Client: The target is an ABM domain-containing protein from Pseudomonas: MSSTASNSIRIRAAQGRADELGEHLNQLLATLRQAPGCLGYELRRDHLDPQRWSVHGQWRSAAEMQAHFNLPAAQGFIDLLARRLACALDFDH

The starting nanobody, numbered sequentially, is: QLQLVESGGGLVQAGGSMRLSCAASRNVDIIWVGWHRQAPGKQRELVAKILGDTPSSADSVKGRFTISRDNTKNTVYLQMNSLKVEDTAVYYCAAVLRRRWEMYWGQGTQVTVSS

Predicted starting complex, target first:
Amino acid sequence: MSSTASNSIRIRAAQGRADELGEHLNQLLATLRQAPGCLGYELRRDHLDPQRWSVHGQWRSAAEMQAHFNLPAAQGFIDLLARRLACALDFDH
Amino acid sequence: QLQLVESGGGLVQAGGSMRLSCAASRNVDIIWVGWHRQAPGKQRELVAKILGDTPSSADSVKGRFTISRDNTKNTVYLQMNSLKVEDTAVYYCAAVLRRRWEMYWGQGTQVTVSS
């Protein structure tokens, strides 16, 4: 019997790009919410450090979550680093 | 720590070809590797990448630039063909590790395309 799973990602915006990062994260998450097994994604801005965003995902099973993060999600989040919208990502596994 | 060392840049005439190399200092598990460029007064832009085993190129260089990887040498290449003056930039190698999603950058190598 599979159980639900969750993930957390903390993202530090590149200097001066925190608002723009939030806009891009909303667009990315709209796409990622369509992934098989995704029950939802929440996006929050850190109250104490407005340069930080966090993403919290809920998944029908750990296997579907792991498949999502092995490759397709990595491209979406890694592209934030490559486009210099984010300077660091921290995954909770 | 992962260090990336670029080589192969220099001066080339328009229409020519050039290959850049990026050697990783250690045998590490790299999930993403790519090449960016920055022309004077412009923002740094991604031109080619490999995610896992899948290479791709930006539309601005599609058909002219090819990224490849030799895992036995921990080296990534950027083959640049049909070079144009607008390809003049500092080219940076970058990588992301599978277990720690931070971007590591090389120091850059200058590519100058003359007409």
């Amino acid at each position: 019997m599979s159980s639900t799973a969750s993930n957390s990602i903390r993202i530090r915006a590149a200097q001066g790009r925190a608002d723009e990062l939030g806009e891009h994260l909303n667009q990315l998450l709209a796409t990622l919410r369509q992934a098989p097994g995704c029950l939802g994604y929440e996006l929050r801005r850190d109250h104490l450090d407005p340069q930080r965003w966090s993403v919290h995902g809920q998944w029908r099973s750990a296997a579907e979550m792991q498949a999502h993060f092995n490759l397709p999600a990595a491209q979406g989040f890694i592209d934030l680093l490559a486009r210099r919208l984010a300077c660091a990502l921290d995954f909770d596994h | 720590q992962l260090q990336l060392v670029e080589s192969g840049g220099g001066l080339v005439q328009a229409g020519g070809s050039m290959r850049l190399s990026c050697a990783a200092s250690r045998n590490v598990d790299i999930i993403w590797v790519g090449w960016h460029r920055q022309a004077p007064g412009k923002q740094r832009e991604l031109v080619a990448k490999i995610l896992g085993d899948t290479p791709s190129s930006a539309d601005s260089v599609k058909g002219r630039f090819t990224i490849s990887r030799d895992n036995t040498k921990n080296t990534v290449y950027l083959q640049m063909n049909s070079l144009k003056v607008e390809d003049t930039a500092v080219y940076y190698c970058a990588a992301v590790l599978r277990r720690r999603w931070e971007m590591y950058w090389g120091q850059g190598t200058q590519v100058t395309v003359s007409s």

Consultant: All structures and outcomes here are computed predictions, so real binding may differ.

Client: Could Ile31Leu + Leu51Lys give the binder a tighter hold?

Consultant: No, a looser hold is predicted, with no reliable bound arrangement. Binder Leu51 rests against target Gln75, while Ile31 only grazes target Asn70 and Ile78. Lysine's charge may be unwelcome, but either change could be responsible.

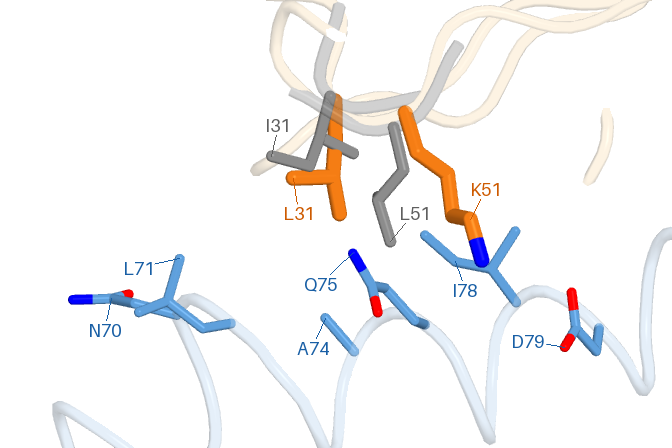
Ile31Leu + Leu51Lys near target Asn70, Gln75 and Ile78, with old side chains gray, new ones orange and target residues blue. Here and below, any dashes link polar atoms that lie close in one sampled model; the text goes by what most predictions agree on, which may be fewer bonds.

Client: Does Ile31Leu + Leu97Gly bind less or more avidly?

Consultant: More avidly, by prediction, so it becomes the baseline. Neither position makes much contact, but binder Trp101 gains a backbone hydrogen bond with target Leu89, and Glu102 meets target Ala88. Binder Val96 shifts from target Ile78 to Leu81, and His36 loses its hydrogen bond to target Ala82. Glycine's flexibility may let CDR3 settle against the target strand.

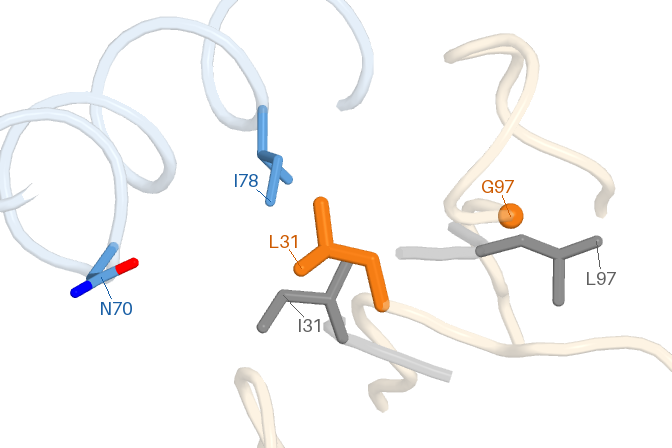
Ile31Leu + Leu97Gly, with target Asn70 and Ile78.

Client: If the baseline acquires Trp32Tyr + Glu102Ile, which way does binding move?

Consultant: Upward, the predictions say, and both are kept. Position 32 still touches target Ile78, and 102 target Ala88. Isoleucine plausibly suits that nonpolar alanine better than charged glutamate, though its contribution isn't isolated.

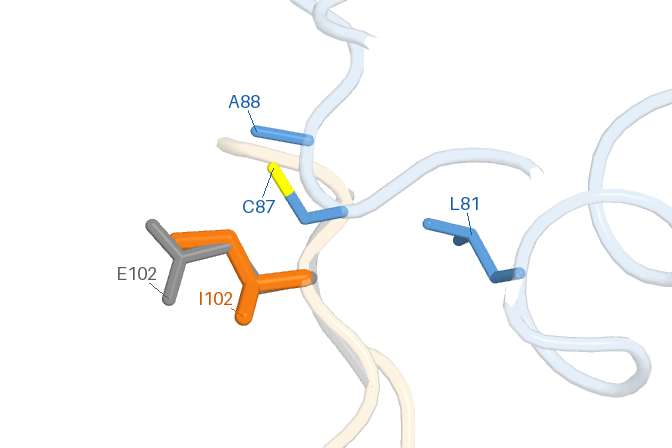
Glu102Ile beside target Leu81, Cys87 and Ala88.

Client: Does Leu51Phe damage the interface?

Consultant: Yes, predicted binding suffers badly. Leucine touches target Leu71 and Gln75; phenylalanine trades Leu71 for Ala74 and Ile78, while binder Arg100 loses its packing against target Asp90. The bulky ring may nudge the binder out of position.

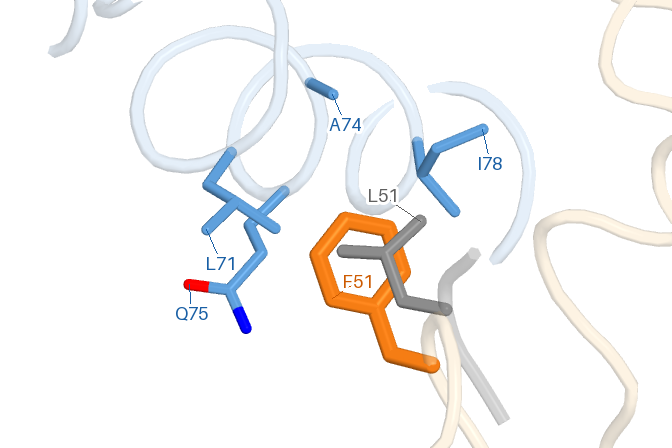
Leu51Phe beside target Leu71, Ala74, Gln75 and Ile78.

Client: In what direction, if any, does Trp101Leu move binding?

Consultant: Downward, as modelled. Tryptophan spans target Ala74, Phe77, Ile78, Leu89 and Phe91. Leucine keeps the backbone bond and the strand residues Leu89 and Phe91, but appears too small to reach the helix too.

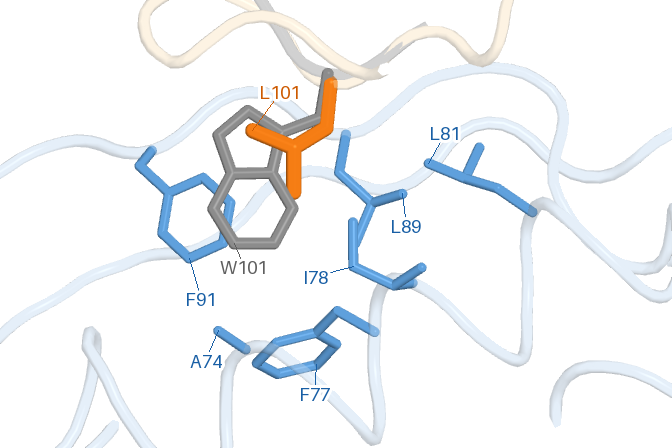
Trp101Leu among target Phe77, Ile78, Leu89 and Phe91.

Client: Could Tyr32Met + Ile102Leu tighten the hold?

Consultant: No, a much looser hold is expected. The positions still meet target Ile78 and Ala88 respectively, so the contacts don't explain the drop.

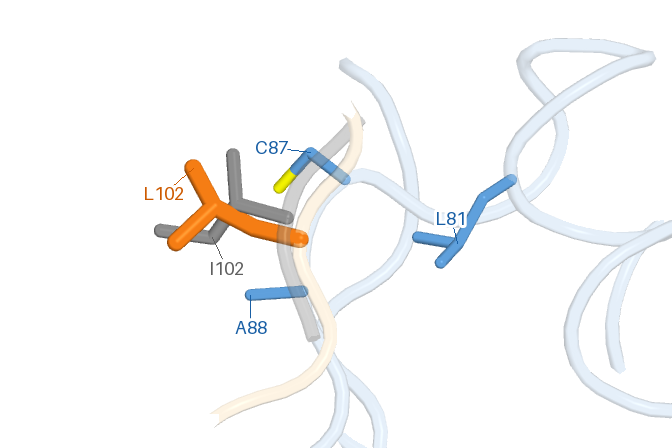
Ile102Leu beside target Cys87 and Ala88.

Client: Is the Val96Leu mutant less or more avid than the baseline?

Consultant: Far less avid, by prediction. Valine touches target Leu81; leucine also reaches target Ile78, which binder Leu31 stops touching. Despite new contacts elsewhere, the longer side chain may crowd a snug spot.

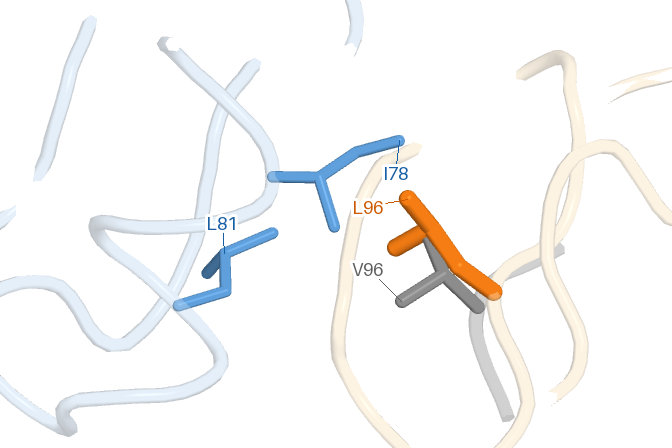
Val96Leu beside target Ile78 and Leu81.

Client: Suppose the baseline takes Ser57Tyr + Gly97Leu + Arg98Ser. Where does binding go?

Consultant: Downward, in the predictions. None of these positions contacts the target consistently, before or after. Losing glycine's flexibility could matter, but that is conjecture.

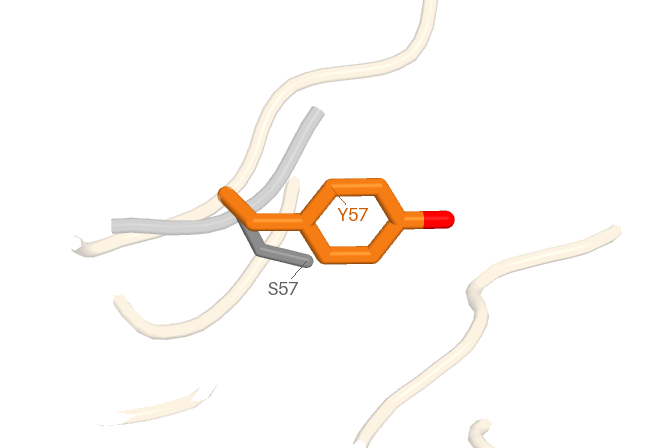
Ser57Tyr, with no target residue close enough to show.

Client: Does Arg100Val + Trp101Val + Met103Phe harm the interface?

Consultant: Yes, modelled binding suffers severely, and no dependable complex emerges. The changes remove Arg100's salt bridge to target Asp90, Trp101's broad ring and Met103's fit against target Leu81 and Ala82. Their shares can't be separated.

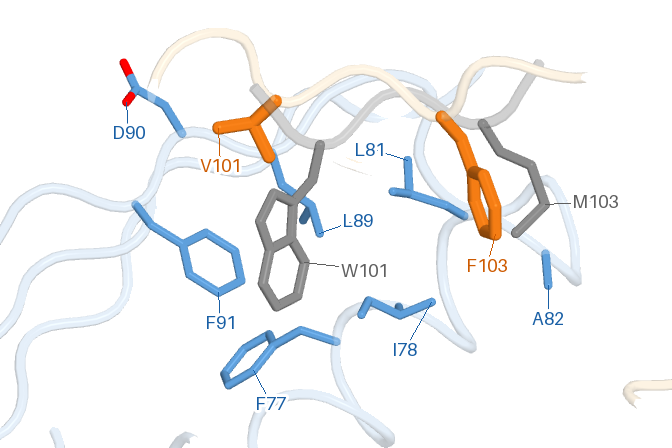
Trp101Val + Met103Phe near target Phe77, Leu81, Ala82 and Phe91.

Client: Which way, if any, does Tyr32Phe + Arg100Leu shift binding?

Consultant: Sharply downward, as computed. Phenylalanine retains the contact with target Ile78. Leucine still lies against target Asp90 but cannot pair with its charge, so the lost salt bridge is the likely cause.

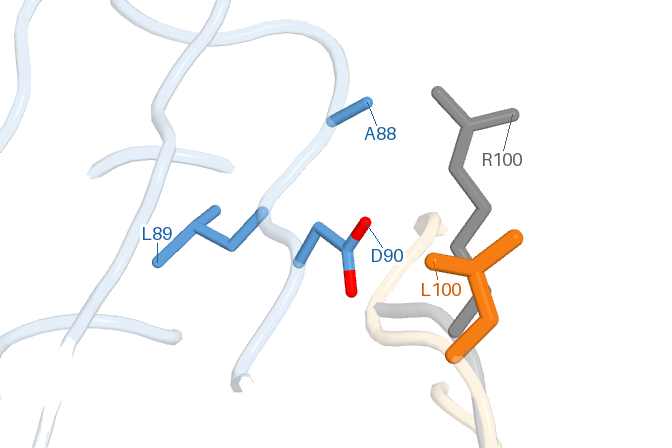
Arg100Leu beside target Ala88, Leu89 and Asp90.

Client: Could Tyr32Phe alone give a tighter hold?

Consultant: No, the predicted hold stays similar, and tyrosine remains. Either ring meets target Ile78, so the hydroxyl seems dispensable. That points to Arg100Leu as the previous mutant's problem.

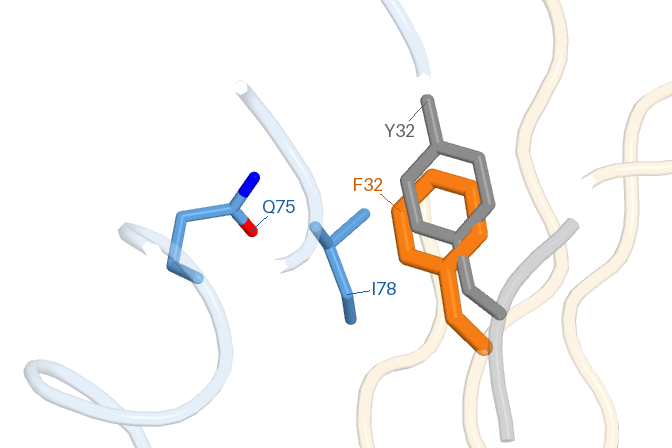
Tyr32Phe beside target Gln75 and Ile78.

Client: Does Ser57Tyr + Ile102Gly bind less or more avidly?

Consultant: Much less avidly, by prediction, with the binder's placement uncertain. Binder Ser57 has no lasting contact to lose, whereas glycine removes the side chain covering target Ala88 and may slacken the backbone beside binder Trp101.

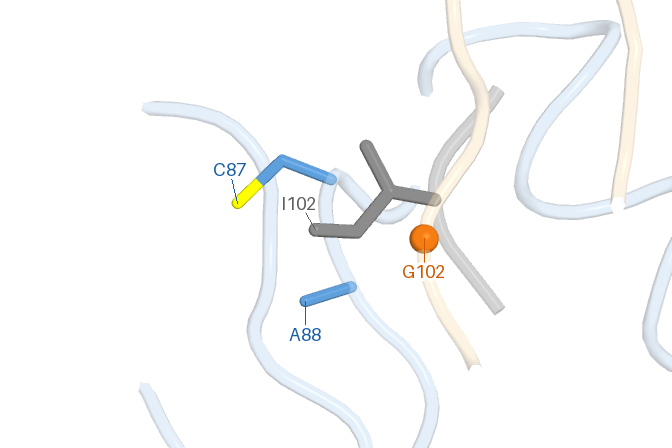
Ile102Gly beside target Cys87 and Ala88.

Client: If the baseline gains Gly52Leu, where does binding head?

Consultant: Upward, as modelled, making this the new baseline. Glycine has no stable contact; leucine reaches target Asn70 and Leu71. Binder Thr54 now also meets Leu71, and Val96 regains target Ile78. Covering more nonpolar helix surface probably helps.

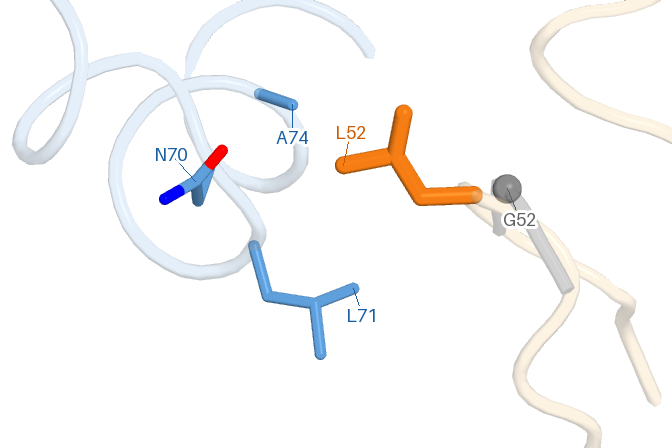
Gly52Leu beside target Asn70, Leu71 and Ala74.

Client: Does Arg100Asn + Trp101Phe damage the interface?

Consultant: Yes, expected binding falls steeply, leaving no convincing docked structure. Neutral asparagine cannot replace the salt bridge to target Asp90, and phenylalanine may underfill tryptophan's space between helix and strand.

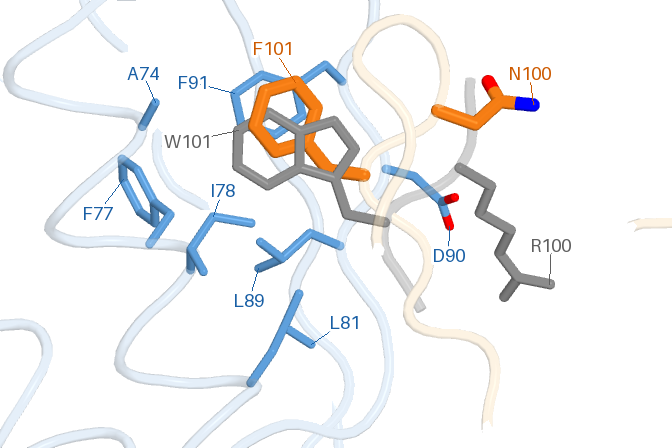
Arg100Asn + Trp101Phe near target Phe77, Leu89, Asp90 and Phe91.

Client: In what direction does Tyr32Leu + Thr54Trp + Arg100His move binding?

Consultant: Far downward, by prediction, without a trustworthy complex. Mostly neutral histidine is a poor charge partner for target Asp90. Losing the ring against target Ile78, or adding bulk beside target Leu71, may contribute.

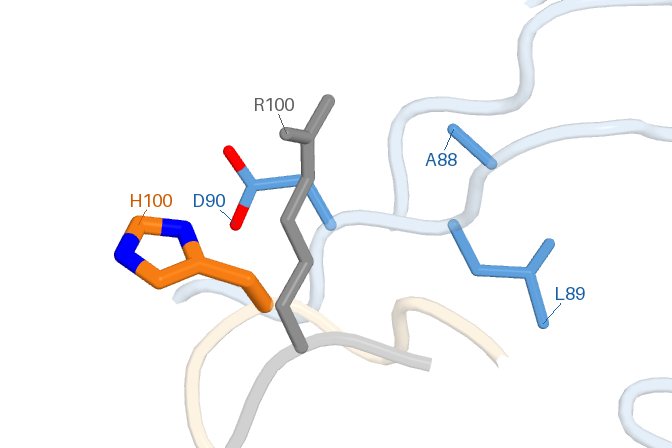
Arg100His beside target Leu89 and Asp90.

Client: Could Leu51Glu + Trp101Leu tighten the hold?

Consultant: No, the computed hold is far looser and the placement unresolved. Trp101Leu is already unfavorable alone, and glutamate probably adds a penalty by putting charge where leucine covers target Leu71, Ala74 and Gln75.

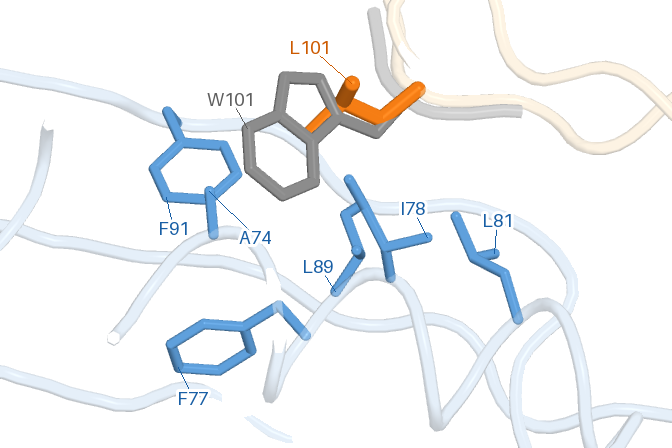
Trp101Leu among target Ala74, Phe77, Leu89 and Phe91.

Client: Is Asp53Gly + Thr54Val + Arg98Ser less or more avid?

Consultant: More avid, the predictions suggest, and all three are kept. Positions 53 and 98 make no persistent contact either way, and binder Leu52 lets go of target Asn70. Valine keeps threonine's contact with target Leu71 while swapping hydroxyl for methyl, plausibly a better match, though no change is isolated.

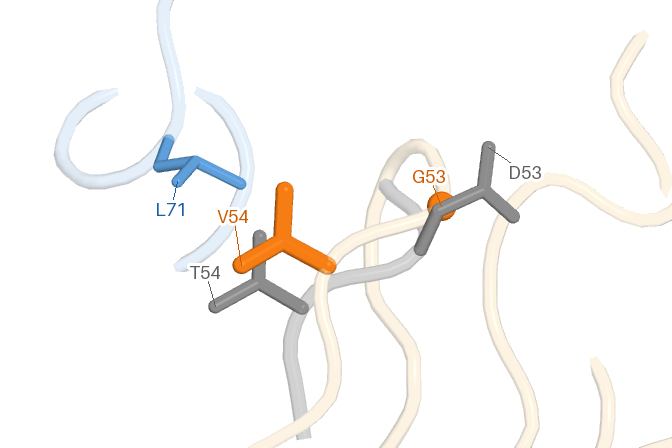
Asp53Gly + Thr54Val near target Leu71.

Client: If the baseline acquires Tyr32Arg + Val96Leu + Ile102Met, which way does binding go?

Consultant: Steeply downward, as modelled, with no credible bound structure. Arginine brings charge toward target Ile78, Val96Leu may again crowd target Ile78 and Leu81, and methionine replaces the branched side chain on target Ala88.

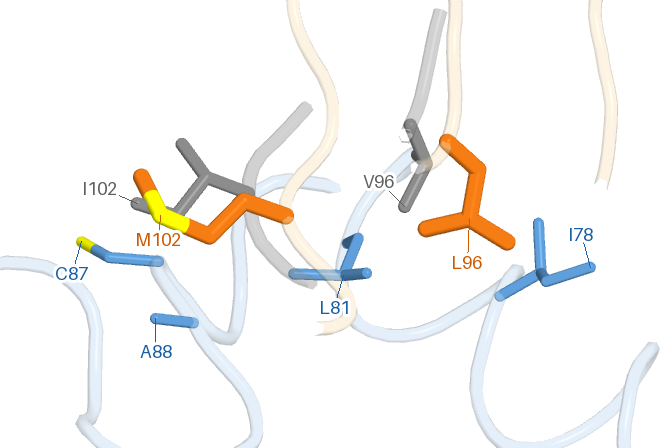
Val96Leu + Ile102Met near target Ile78, Leu81 and Ala88.

Client: Which design comes out best overall?

Consultant: The one carrying Ile31Leu + Trp32Tyr + Gly52Leu + Asp53Gly + Thr54Val + Leu97Gly + Arg98Ser + Glu102Ile. It has a confidently modelled interface and is predicted to bind far better than the start: QLQLVESGGGLVQAGGSMRLSCAASRNVDILYVGWHRQAPGKQRELVAKILLGVPSSADSVKGRFTISRDNTKNTVYLQMNSLKVEDTAVYYCAAVGSRRWIMYWGQGTQVTVSS

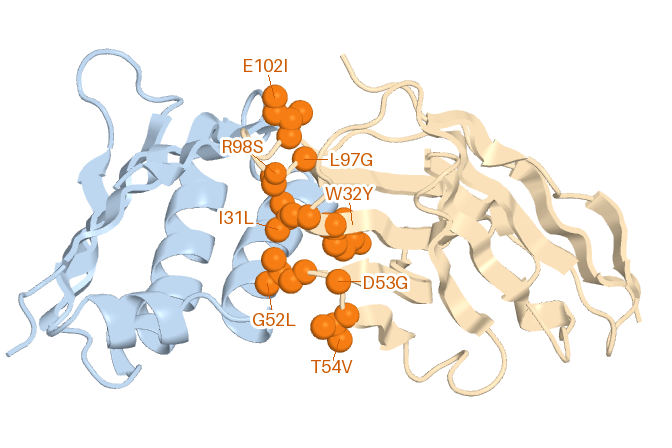
The final complex, with the target pale blue, the binder pale orange and changed side chains as orange spheres.

Client: What does this target want from a binder?

Consultant: The predictions favor nonpolar coverage of its helix and neighboring strand, plus a salt bridge. In CDR3, that means tryptophan at 101, spanning both and bonding to target Leu89's backbone; arginine at 100 for target Asp90; isoleucine at 102 on target Ala88; and compact valine at 96. Binder Met103 covers target Leu81 and Ala82, and Gly97 may help the loop settle, though neither is varied alone.

Along the helix, they favor tyrosine or phenylalanine at 32 against target Ile78, with aliphatic Leu51, Leu52 and Val54 around target Leu71. They disfavor shrinking Trp101, neutralizing Arg100, enlarging Leu51 or Val96 and, less certainly, replacing Ile102 or placing charge at 32 or 51.